Fitting a nanobody to a mixed hydrophobic and charged site on HycI

This site on the hydrogenase maturation peptidase HycI, from an unclassified Candidatus Omnitrophota organism, mixes aliphatic side chains with charged ones across helices and a loop. A nanobody has to cover the greasy parts without stranding a charge away from water. All structures and binding outcomes here are computed, and none comes from an assay.

Target sequence: MSNLLTAEIDDLLKPAAALTVIICVGNTLRSDDGVGPYIASYLSNSKLLAVIDAGYNPENFIGEAAGLKPGRIVIIDAADFGGKAGEVKVINEGDIPGASLSTHAIPLKVIYHILKEDTASEIKFIGIQPKEVRHGECLSPEVRAAADKIITKIKKEFTDA

Starting nanobody: QVQLVETGGGLVQAGGSLRLSCAASGRTVNVHLMAWFRQAPGTEREFVALILRKGKTFYADSVKGRFVISRDNDKNMAYLQMNSLKSEDTAIYYCGALGREKNRGRPSGPYAFYWGQGTQVTVSS

Folding the sequences together gives this model.
């Protein structure tokens, strides 16, 4: 079971034939909800990778993402799918939470729908199971460990050298 | 250059209804979606309802079944029918729109999110 989830995640964090856009979503003032921006802060663009730190307003970056004409868009956010803290999962469209963890953000399910209408890109969600999302600026150890593995994988796989 | 104007707010008894309207003016903007948010004193602004150009709707769980969003694309209008109002629905209601500028009729700019000034809805018990 974990190997299949790891292989699917691994595939999304490797270069594809066309540009991959990674949209990192979250709120750094809400504990583990800051995992997306944390990941974005350690990554740089490369030939086949563009990273967008969307914060808690991903609607503001739909145009940028679509304009890059990527083959694939990967959205990374904290998501409560009933897993263990720090568990990483590809989230199917039907399982995308209807509400954002932030009360004034447009729900990610809506963002997914807009991207599907506006692009020819493959759209995928990677959810990271939070431990806590109350006020606070630090990631829990479990979520930070998951984030660091994702960062390391992306850096290794998207190095132009 | 997009201006959103909300109307229809006011005071209503619990169990009553109100209909909010939002007019998006901005002849150079292609409006992809229109939405309603609300903010009560001492709270953060929260999502209420949203409607895409092709009519697909989304609602917050707290209003589902009681509120109905609709739009008139030709007039760039959105409407929020609020039924079975409760005291916890008291808030300033803001219209929002996601759109992009048009140059000579063609969409040419990045998407931007635009906010209205808000309209007060007060539900008395």
């Amino acid at each position: 079971m974990s190997n299949l989830l790891t292989a699917e995640i691994d595939d999304l964090l490797k270069p594809a034939a066309a540009l991959t856009v990674i949209i990192c979503v979250g709120n750094t003032l809400r504990s583990d909800d800051g995992v997306g921006p944390y990941i974005a802060s350690y990554l740089s663009n490369s030939k086949l990778l563009a990273v967008i730190d969307a914060g808690y307003n991903p609607e503001n970056f739909i145009g940028e993402a679509a304009g890059l004409k990527p083959g694939r868009i990967v959205i990374i956010d904290a998501a409560d799918f009933g897993g263990k803290a720090g568990e990483v999962k590809v989230i199917n469209e039907g399982d995308i939470p209807g509400a954002s963890l932030s009360t004034h953000a447009i729900p990610l399910k809506v963002i997914y729908h807009i991207l599907k209408e506006d692009t020819a890109s493959e759209i995928k969600f990677i959810g990271i199971q939070p431990k806590e999302v109350r006020h606070g600026e630090c990631l829990s150890p479990e979520v930070r460990a998951a984030a660091d593995k994702i960062i390391t994988k992306i850096k290794k796989e998207f190095t132009d050298a | 250059q997009v201006q959103l104007v909300e109307t229809g707010g006011g005071l209503v008894q619990a169990g009553g209804s109100l209909r909010l309207s939002c007019a998006a003016s901005g002849r150079t903007v292609n409006v992809h979606l229109m939405a309603w948010f609300r903010q009560a004193p001492g709270t953060e602004r929260e999502f209420v309802a949203l409607i895409l150009r092709k009519g697909k709707t989304f609602y917050a769980d707290s209003v589902k079944g009681r509120f109905v969003i609709s739009r008139d694309n030709d007039k760039n209008m959105a409407y929020l029918q609020m039924n079975s109002l409760k005291s916890e629905d008291t808030a300033i209601y803001y219209c929002g729109a996601l759109g992009r500028e048009k140059n000579r009729g063609r969409p040419s700019g990045p998407y931007a999110f635009y906010w209205g000034q808000g309209t007060q809805v007060t539900v008395s018990s």

Numbering is sequential along each chain rather than by an antibody scheme. Initially, the nanobody's framework grips the loop around target Thr103, CDR1 and CDR2 lie against the helix carrying target Val110 and Ile114, and CDR3 reaches target Ile62, Ile106 and Asp118. Each trial modifies the parent sequence, meaning the best design so far. Residues are the nanobody's unless labelled as the target's.

Trial 1 makes His32Lys, Leu33Ala and Pro107Asp. The predicted result is an improvement, and this becomes the parent sequence. His32 only packs against target Ile114, whereas Lys32 keeps that contact and adds salt bridges to target Glu117 and Asp118. Lysine's hydrocarbon stem and charged tip suit a greasy spot bordered by acids. That is the likeliest explanation, since Ala33 and Asp107 make no lasting contact, but the substitutions are not tested separately.

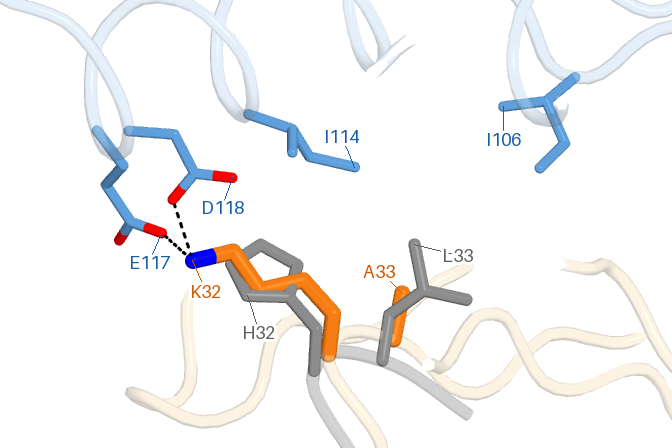
His32Lys and Leu33Ala near target Ile114, Glu117 and Asp118, with old side chains gray, new ones orange and target residues blue. Throughout, dashed lines are the polar contacts of just the one model drawn; the text goes by what most predictions agree on, which may be fewer bonds.

Trial 2 combines Arg106Thr and Phe113Leu. With these, predicted binding holds steady, and the parent sequence stays. Position 106 is off the interface. In CDR3, Leu113 loses phenylalanine's contact with target Glu59 but still covers target Ile106, suggesting that an aliphatic side chain suffices.

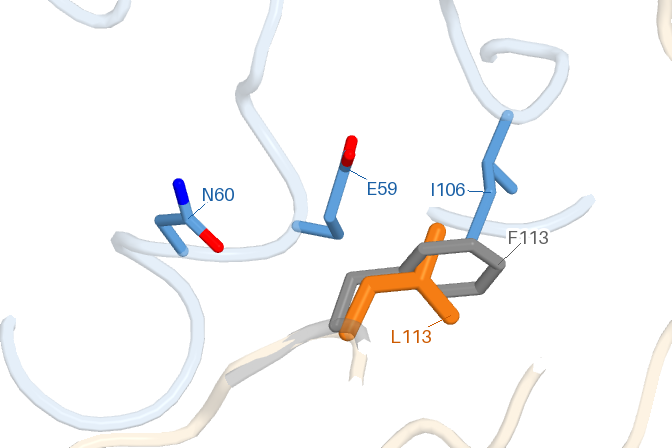
Phe113Leu beside target Glu59, Asn60 and Ile106.

Trial 3 brings Lys56Arg, Phe58Arg, Leu98Phe and Tyr111Trp. The changes seem to hurt modelled binding badly and are dropped. The nanobody shifts, and Arg56 loses contact with target His113. Arg58 hydrogen-bonds to that histidine but gives up phenylalanine's packing on target Lys109 and Val110. Trp111 loses tyrosine's packing on target Ile62 and its hydrogen bond to target Asp118. Phe98's added hydrophobic contacts apparently cannot compensate.

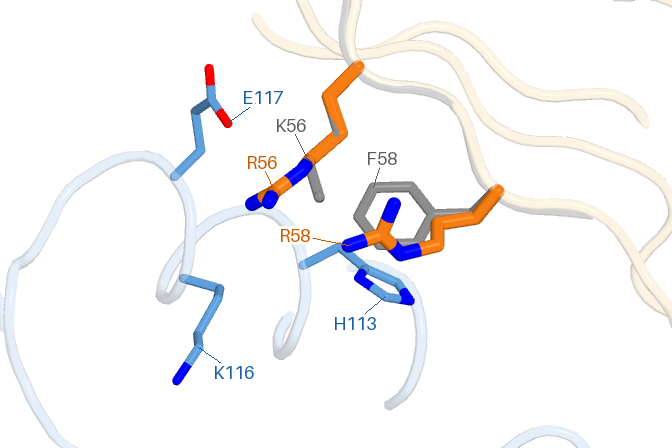
Phe58Arg and Lys56Arg near target His113, Lys116 and Glu117, with the parent overlaid on the variant's pose.

Trial 4 tests Leu50Lys, Pro110Ser and Tyr111Phe. This variant is predicted to bind far less avidly than the parent sequence and is discarded. No reliable binding arrangement emerges, so any reason must be inferred from the parent. Lys50 would put a charge against target Val110, and Phe111 lacks the hydroxyl for bonding to target Asp118.

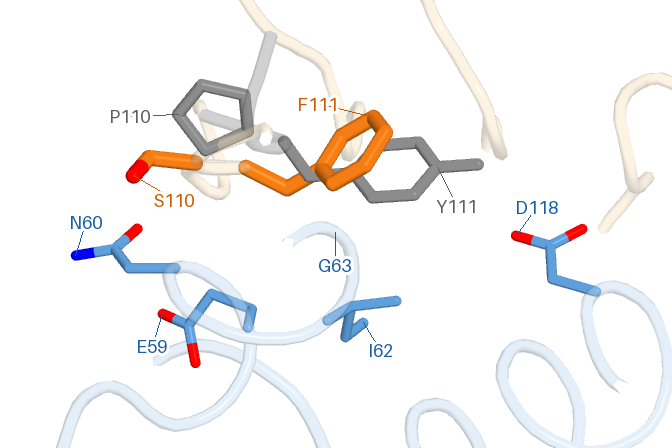
Tyr111Phe and Pro110Ser near target Ile62, Gly63 and Asp118.

Trial 5 introduces Lys54Leu, Tyr111Arg and Ala112Arg. In summary, the prediction is neutral, leaving the parent sequence in place. Arg111 packs on target Ile62 and Ile114 and forms a salt bridge with target Asp118, plausibly covering both of tyrosine's jobs. Arg100 also pairs with that aspartate while Lys32 lets go, so the charges may simply be trading places. Leu54 and Arg112 make no persistent contact.

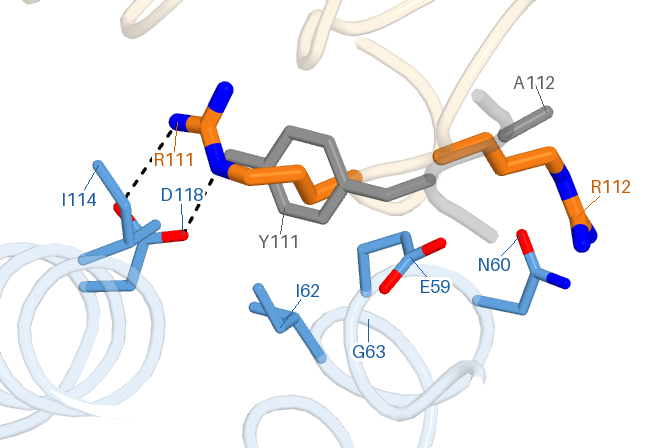
Tyr111Arg and Ala112Arg near target Ile62, Gly63, Ile114 and Asp118.

Trial 6 pairs Phe58Tyr with Phe113Pro. With this pair, computed binding weakens sharply, and neither is kept. Tyr58 preserves the ring's packing and adds a hydrogen bond to target His113, while Pro113 no longer reaches target Ile106. Uncovering that isoleucine, or constraining the CDR3 backbone, looks the likelier cause, though the tyrosine cannot be cleared.

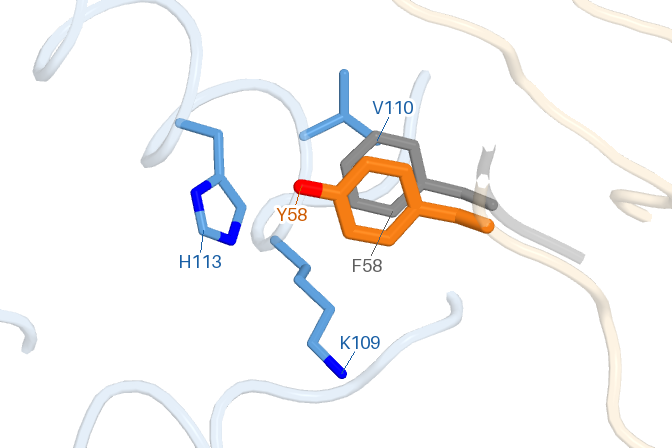
Phe58Tyr beside target Lys109, Val110 and His113.

Trial 7 makes Lys56Ala, Ala112Lys and Phe113Leu. The changes seem to help predicted binding, giving a new parent sequence. Ala56 gives up contact with target His113, Lys112 only grazes target Asn60, and Leu98 joins Leu113 on target Ile106. Phe113Leu also appears in the neutral trial 2, and the contacts do not clearly explain the gain.

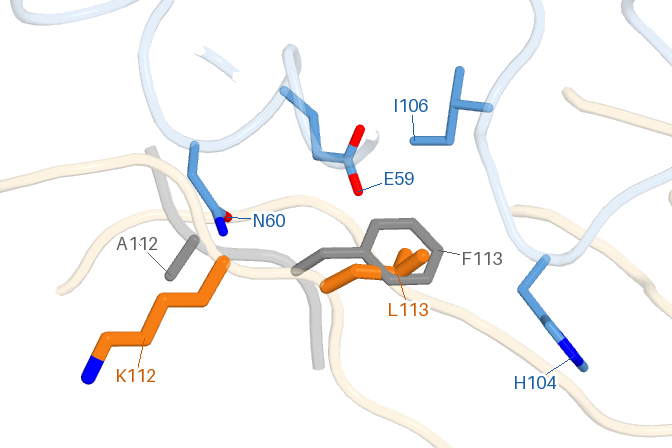
Phe113Leu and Ala112Lys near target Glu59, Asn60 and Ile106.

Trial 8 tries Lys32Arg, Leu50Val, Tyr59Leu and Tyr111Leu. The variant is expected to bind less avidly than the parent sequence and is set aside. Arg32 keeps the salt bridge to target Asp118 but loses target Ile114 and Glu117, so charge alone does not seem to reproduce lysine's fit. The smaller Val50 loses target Ile106, Leu111 merely brushes target Ile62, and position 59 stays off the interface.

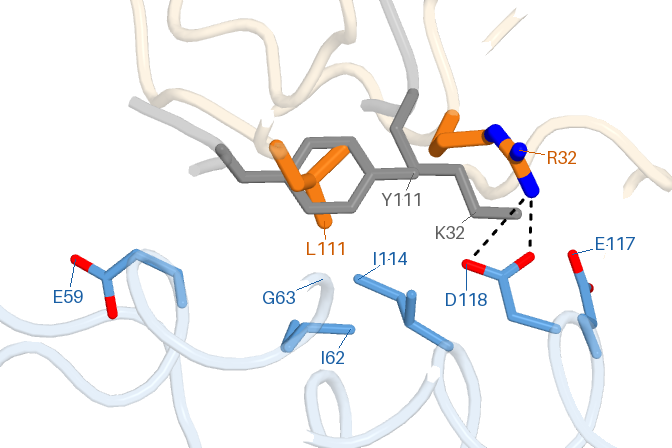
Tyr111Leu and Lys32Arg near target Ile62, Ile114, Glu117 and Asp118.

Trial 9 combines Leu50Phe, Lys54Thr, Tyr111Asn and Leu113Lys. The modelled outcome is a large setback, so the parent sequence stands. Phe50 keeps leucine's contacts, Thr54 hydrogen-bonds to target Glu117 as Lys32 releases it, and Lys113 forms a salt bridge with target Glu59. However, Lys113 leaves target Ile106, and the short Asn111 scarcely reaches target Ile62. The new polar contacts probably cannot repay the lost hydrophobic packing.

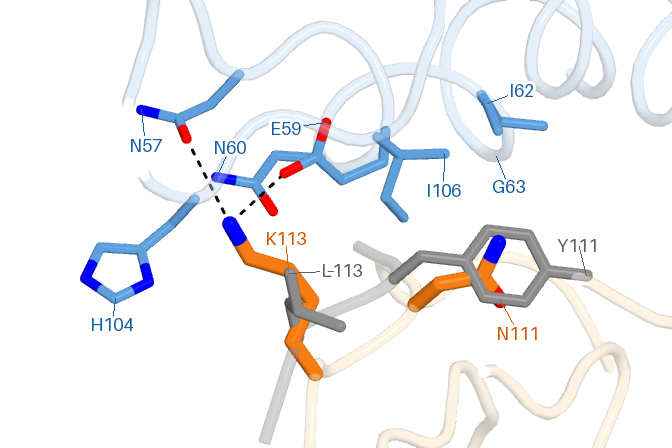
Leu113Lys and Tyr111Asn near target Glu59, Ile62 and Ile106.

Trial 10 makes Leu52Glu, Phe58Ser, Leu98Tyr and Leu113Lys. With these, predicted binding falls steeply, and all are rejected. The variant cannot be placed on the target with confidence. In the parent, these hydrophobic residues together cover target Ile106, Val110 and Ile114, so making them all more polar plausibly strips the interface of its core.

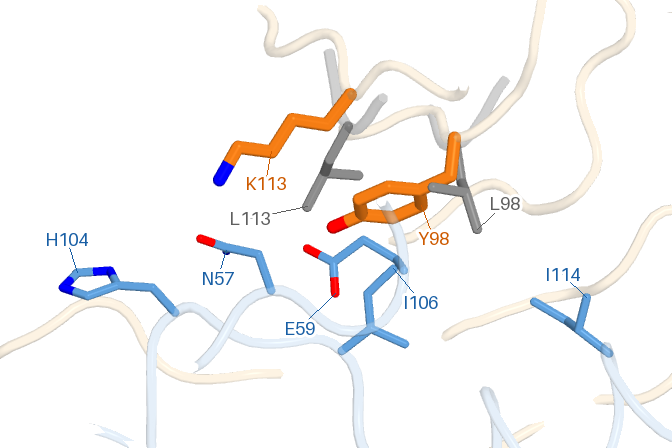
Leu113Lys and Leu98Tyr near target Glu59, Ile106 and Ile114, overlaid on the parent's pose.

Trial 11 tests Lys32Tyr, Lys54His and Phe58Glu. The changes seem to do serious harm to computed binding and are not retained. Tyr32 and His54 hydrogen-bond to target Glu117, but position 32 loses its salt bridges. Glu58 pairs with target Lys109 while abandoning target Val110 and His113. The nanobody moves, pulling Leu50 off target Ile106 and Leu52 off target Ile114. Again, an ion pair appears a poor exchange for packing.

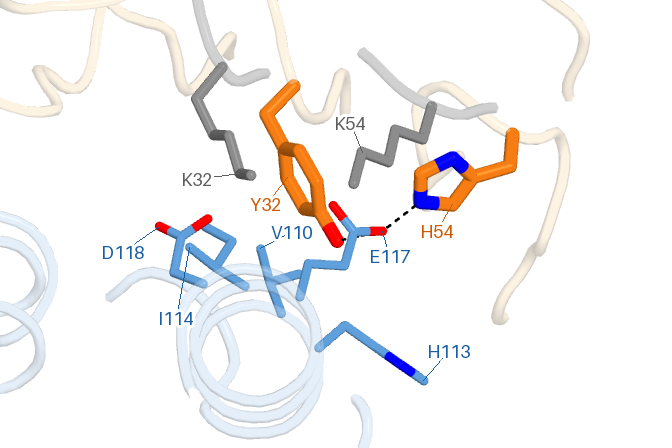
Lys32Tyr and Lys54His near target Ile114, Glu117 and Asp118.

Trial 12 pairs Asn30Tyr with Gly99Val. This variant is predicted to bind more avidly than the parent sequence and replaces it. Neither position has a lasting target contact before or after, although framework Phe37 gains packing on target Ala105. Valine might stiffen CDR3, but the contacts leave the result largely unexplained.

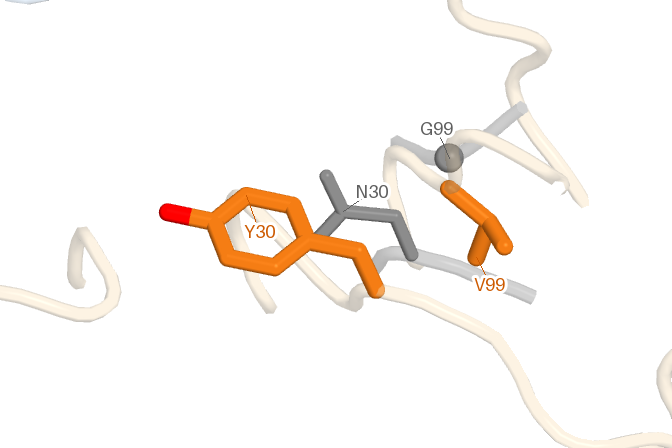
Asn30Tyr and Gly99Val, with no target residue close enough to draw.

Trial 13 introduces Leu52Tyr, Phe58Ala, Leu98Pro and Leu113Phe. The prediction amounts to a major setback, and the parent sequence remains. No dependable complex emerges. Phe113 is accommodated in earlier designs, so suspicion falls on the others. Ala58 removes the ring over target Val110, Tyr52 adds bulk by target Ile114, and Pro98 may distort CDR3.

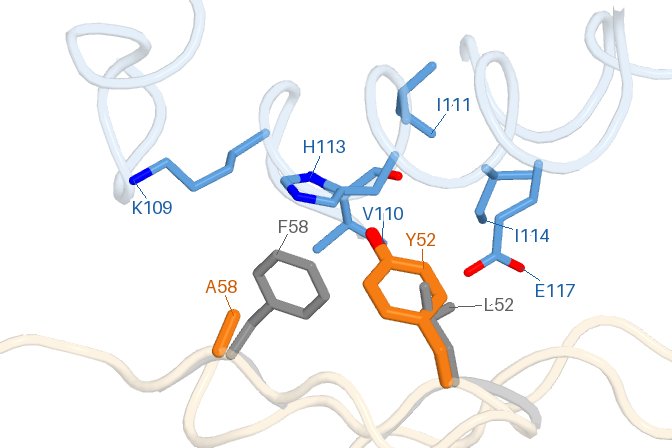
Leu52Tyr and Phe58Ala near target Val110, His113 and Ile114, overlaid on the parent's pose.

Trial 14 makes Leu98Met, Ser108Arg and Tyr111Leu. With these, modelled binding weakens, and none goes forward. Met98 moves from target Glu59 to target Ile114, and Arg108 hydrogen-bonds to the backbone of target Asp118. Leu111 packs on target Ile62 but cannot hydrogen-bond to the aspartate. That loss may matter, even though Arg100 gains a salt bridge there.

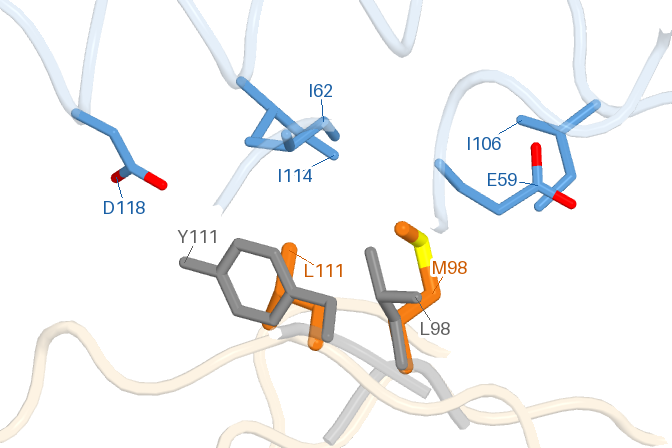
Tyr111Leu and Leu98Met near target Glu59, Ile62, Ile114 and Asp118.

Trial 15 combines Lys54Thr, Glu101Ile, Gly109Tyr and Pro110Glu. The changes seem to help predicted binding and are kept. Where Gly109 hardly meets the target, Tyr109 packs on target Gly63 and Ala66 and hydrogen-bonds to target Asp118. Those small helix residues plausibly leave room for a ring. Thr54 turns lysine's glancing contact with target Glu117 into a hydrogen bond, and Tyr111 gains target Ile114. Ile101 and Glu110 stay off the interface, and no substitution can be credited alone.

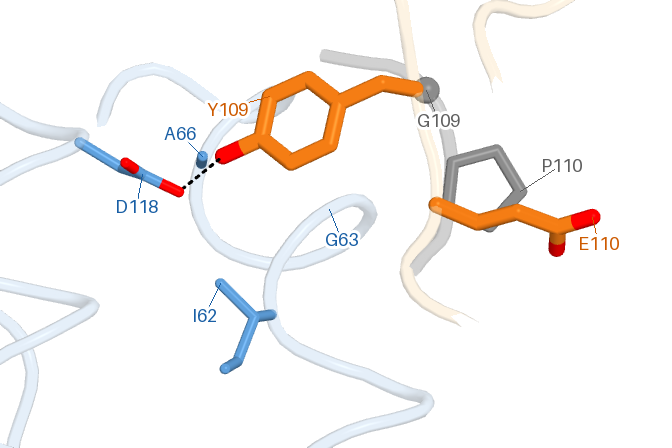
Gly109Tyr and Pro110Glu near target Ile62, Gly63, Ala66 and Asp118.

The best design overall carries the substitutions from trials 1, 7, 12 and 15. It has a confidently modelled interface and is predicted to bind far better than the starting nanobody.

Final sequence: QVQLVETGGGLVQAGGSLRLSCAASGRTVYVKAMAWFRQAPGTEREFVALILRTGATFYADSVKGRFVISRDNDKNMAYLQMNSLKSEDTAIYYCGALVRIKNRGRDSYEYKLYWGQGTQVTVSS

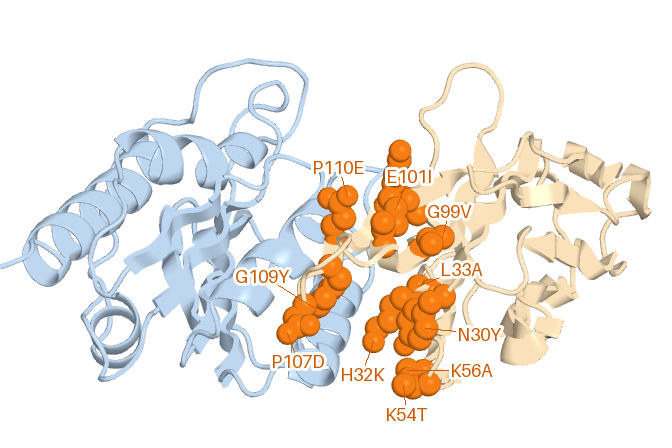
The final complex, with the target pale blue, the nanobody pale orange and side chains that differ from the start as orange spheres.

For this target, the predictions favor continuous hydrophobic cover, with Leu50 and Phe58 on target Val110, Leu52 on target Ile114, and leucine or phenylalanine at 113 on target Ile106. Every variant replacing Phe58 fares far worse, though always alongside other substitutions. Framework residues 44 to 47, untested here, hold the loop at target Thr103 and His104 largely through backbone hydrogen bonds.

Around target Glu117 and Asp118, the predictions favor side chains that both pack and make a polar contact, namely Lys32, Thr54, Tyr109 and Tyr111, with arginine apparently tolerated at 111. They disfavor short or purely nonpolar residues at 111, proline at 98 or 113, and charges that displace hydrophobic cover, even when a salt bridge forms.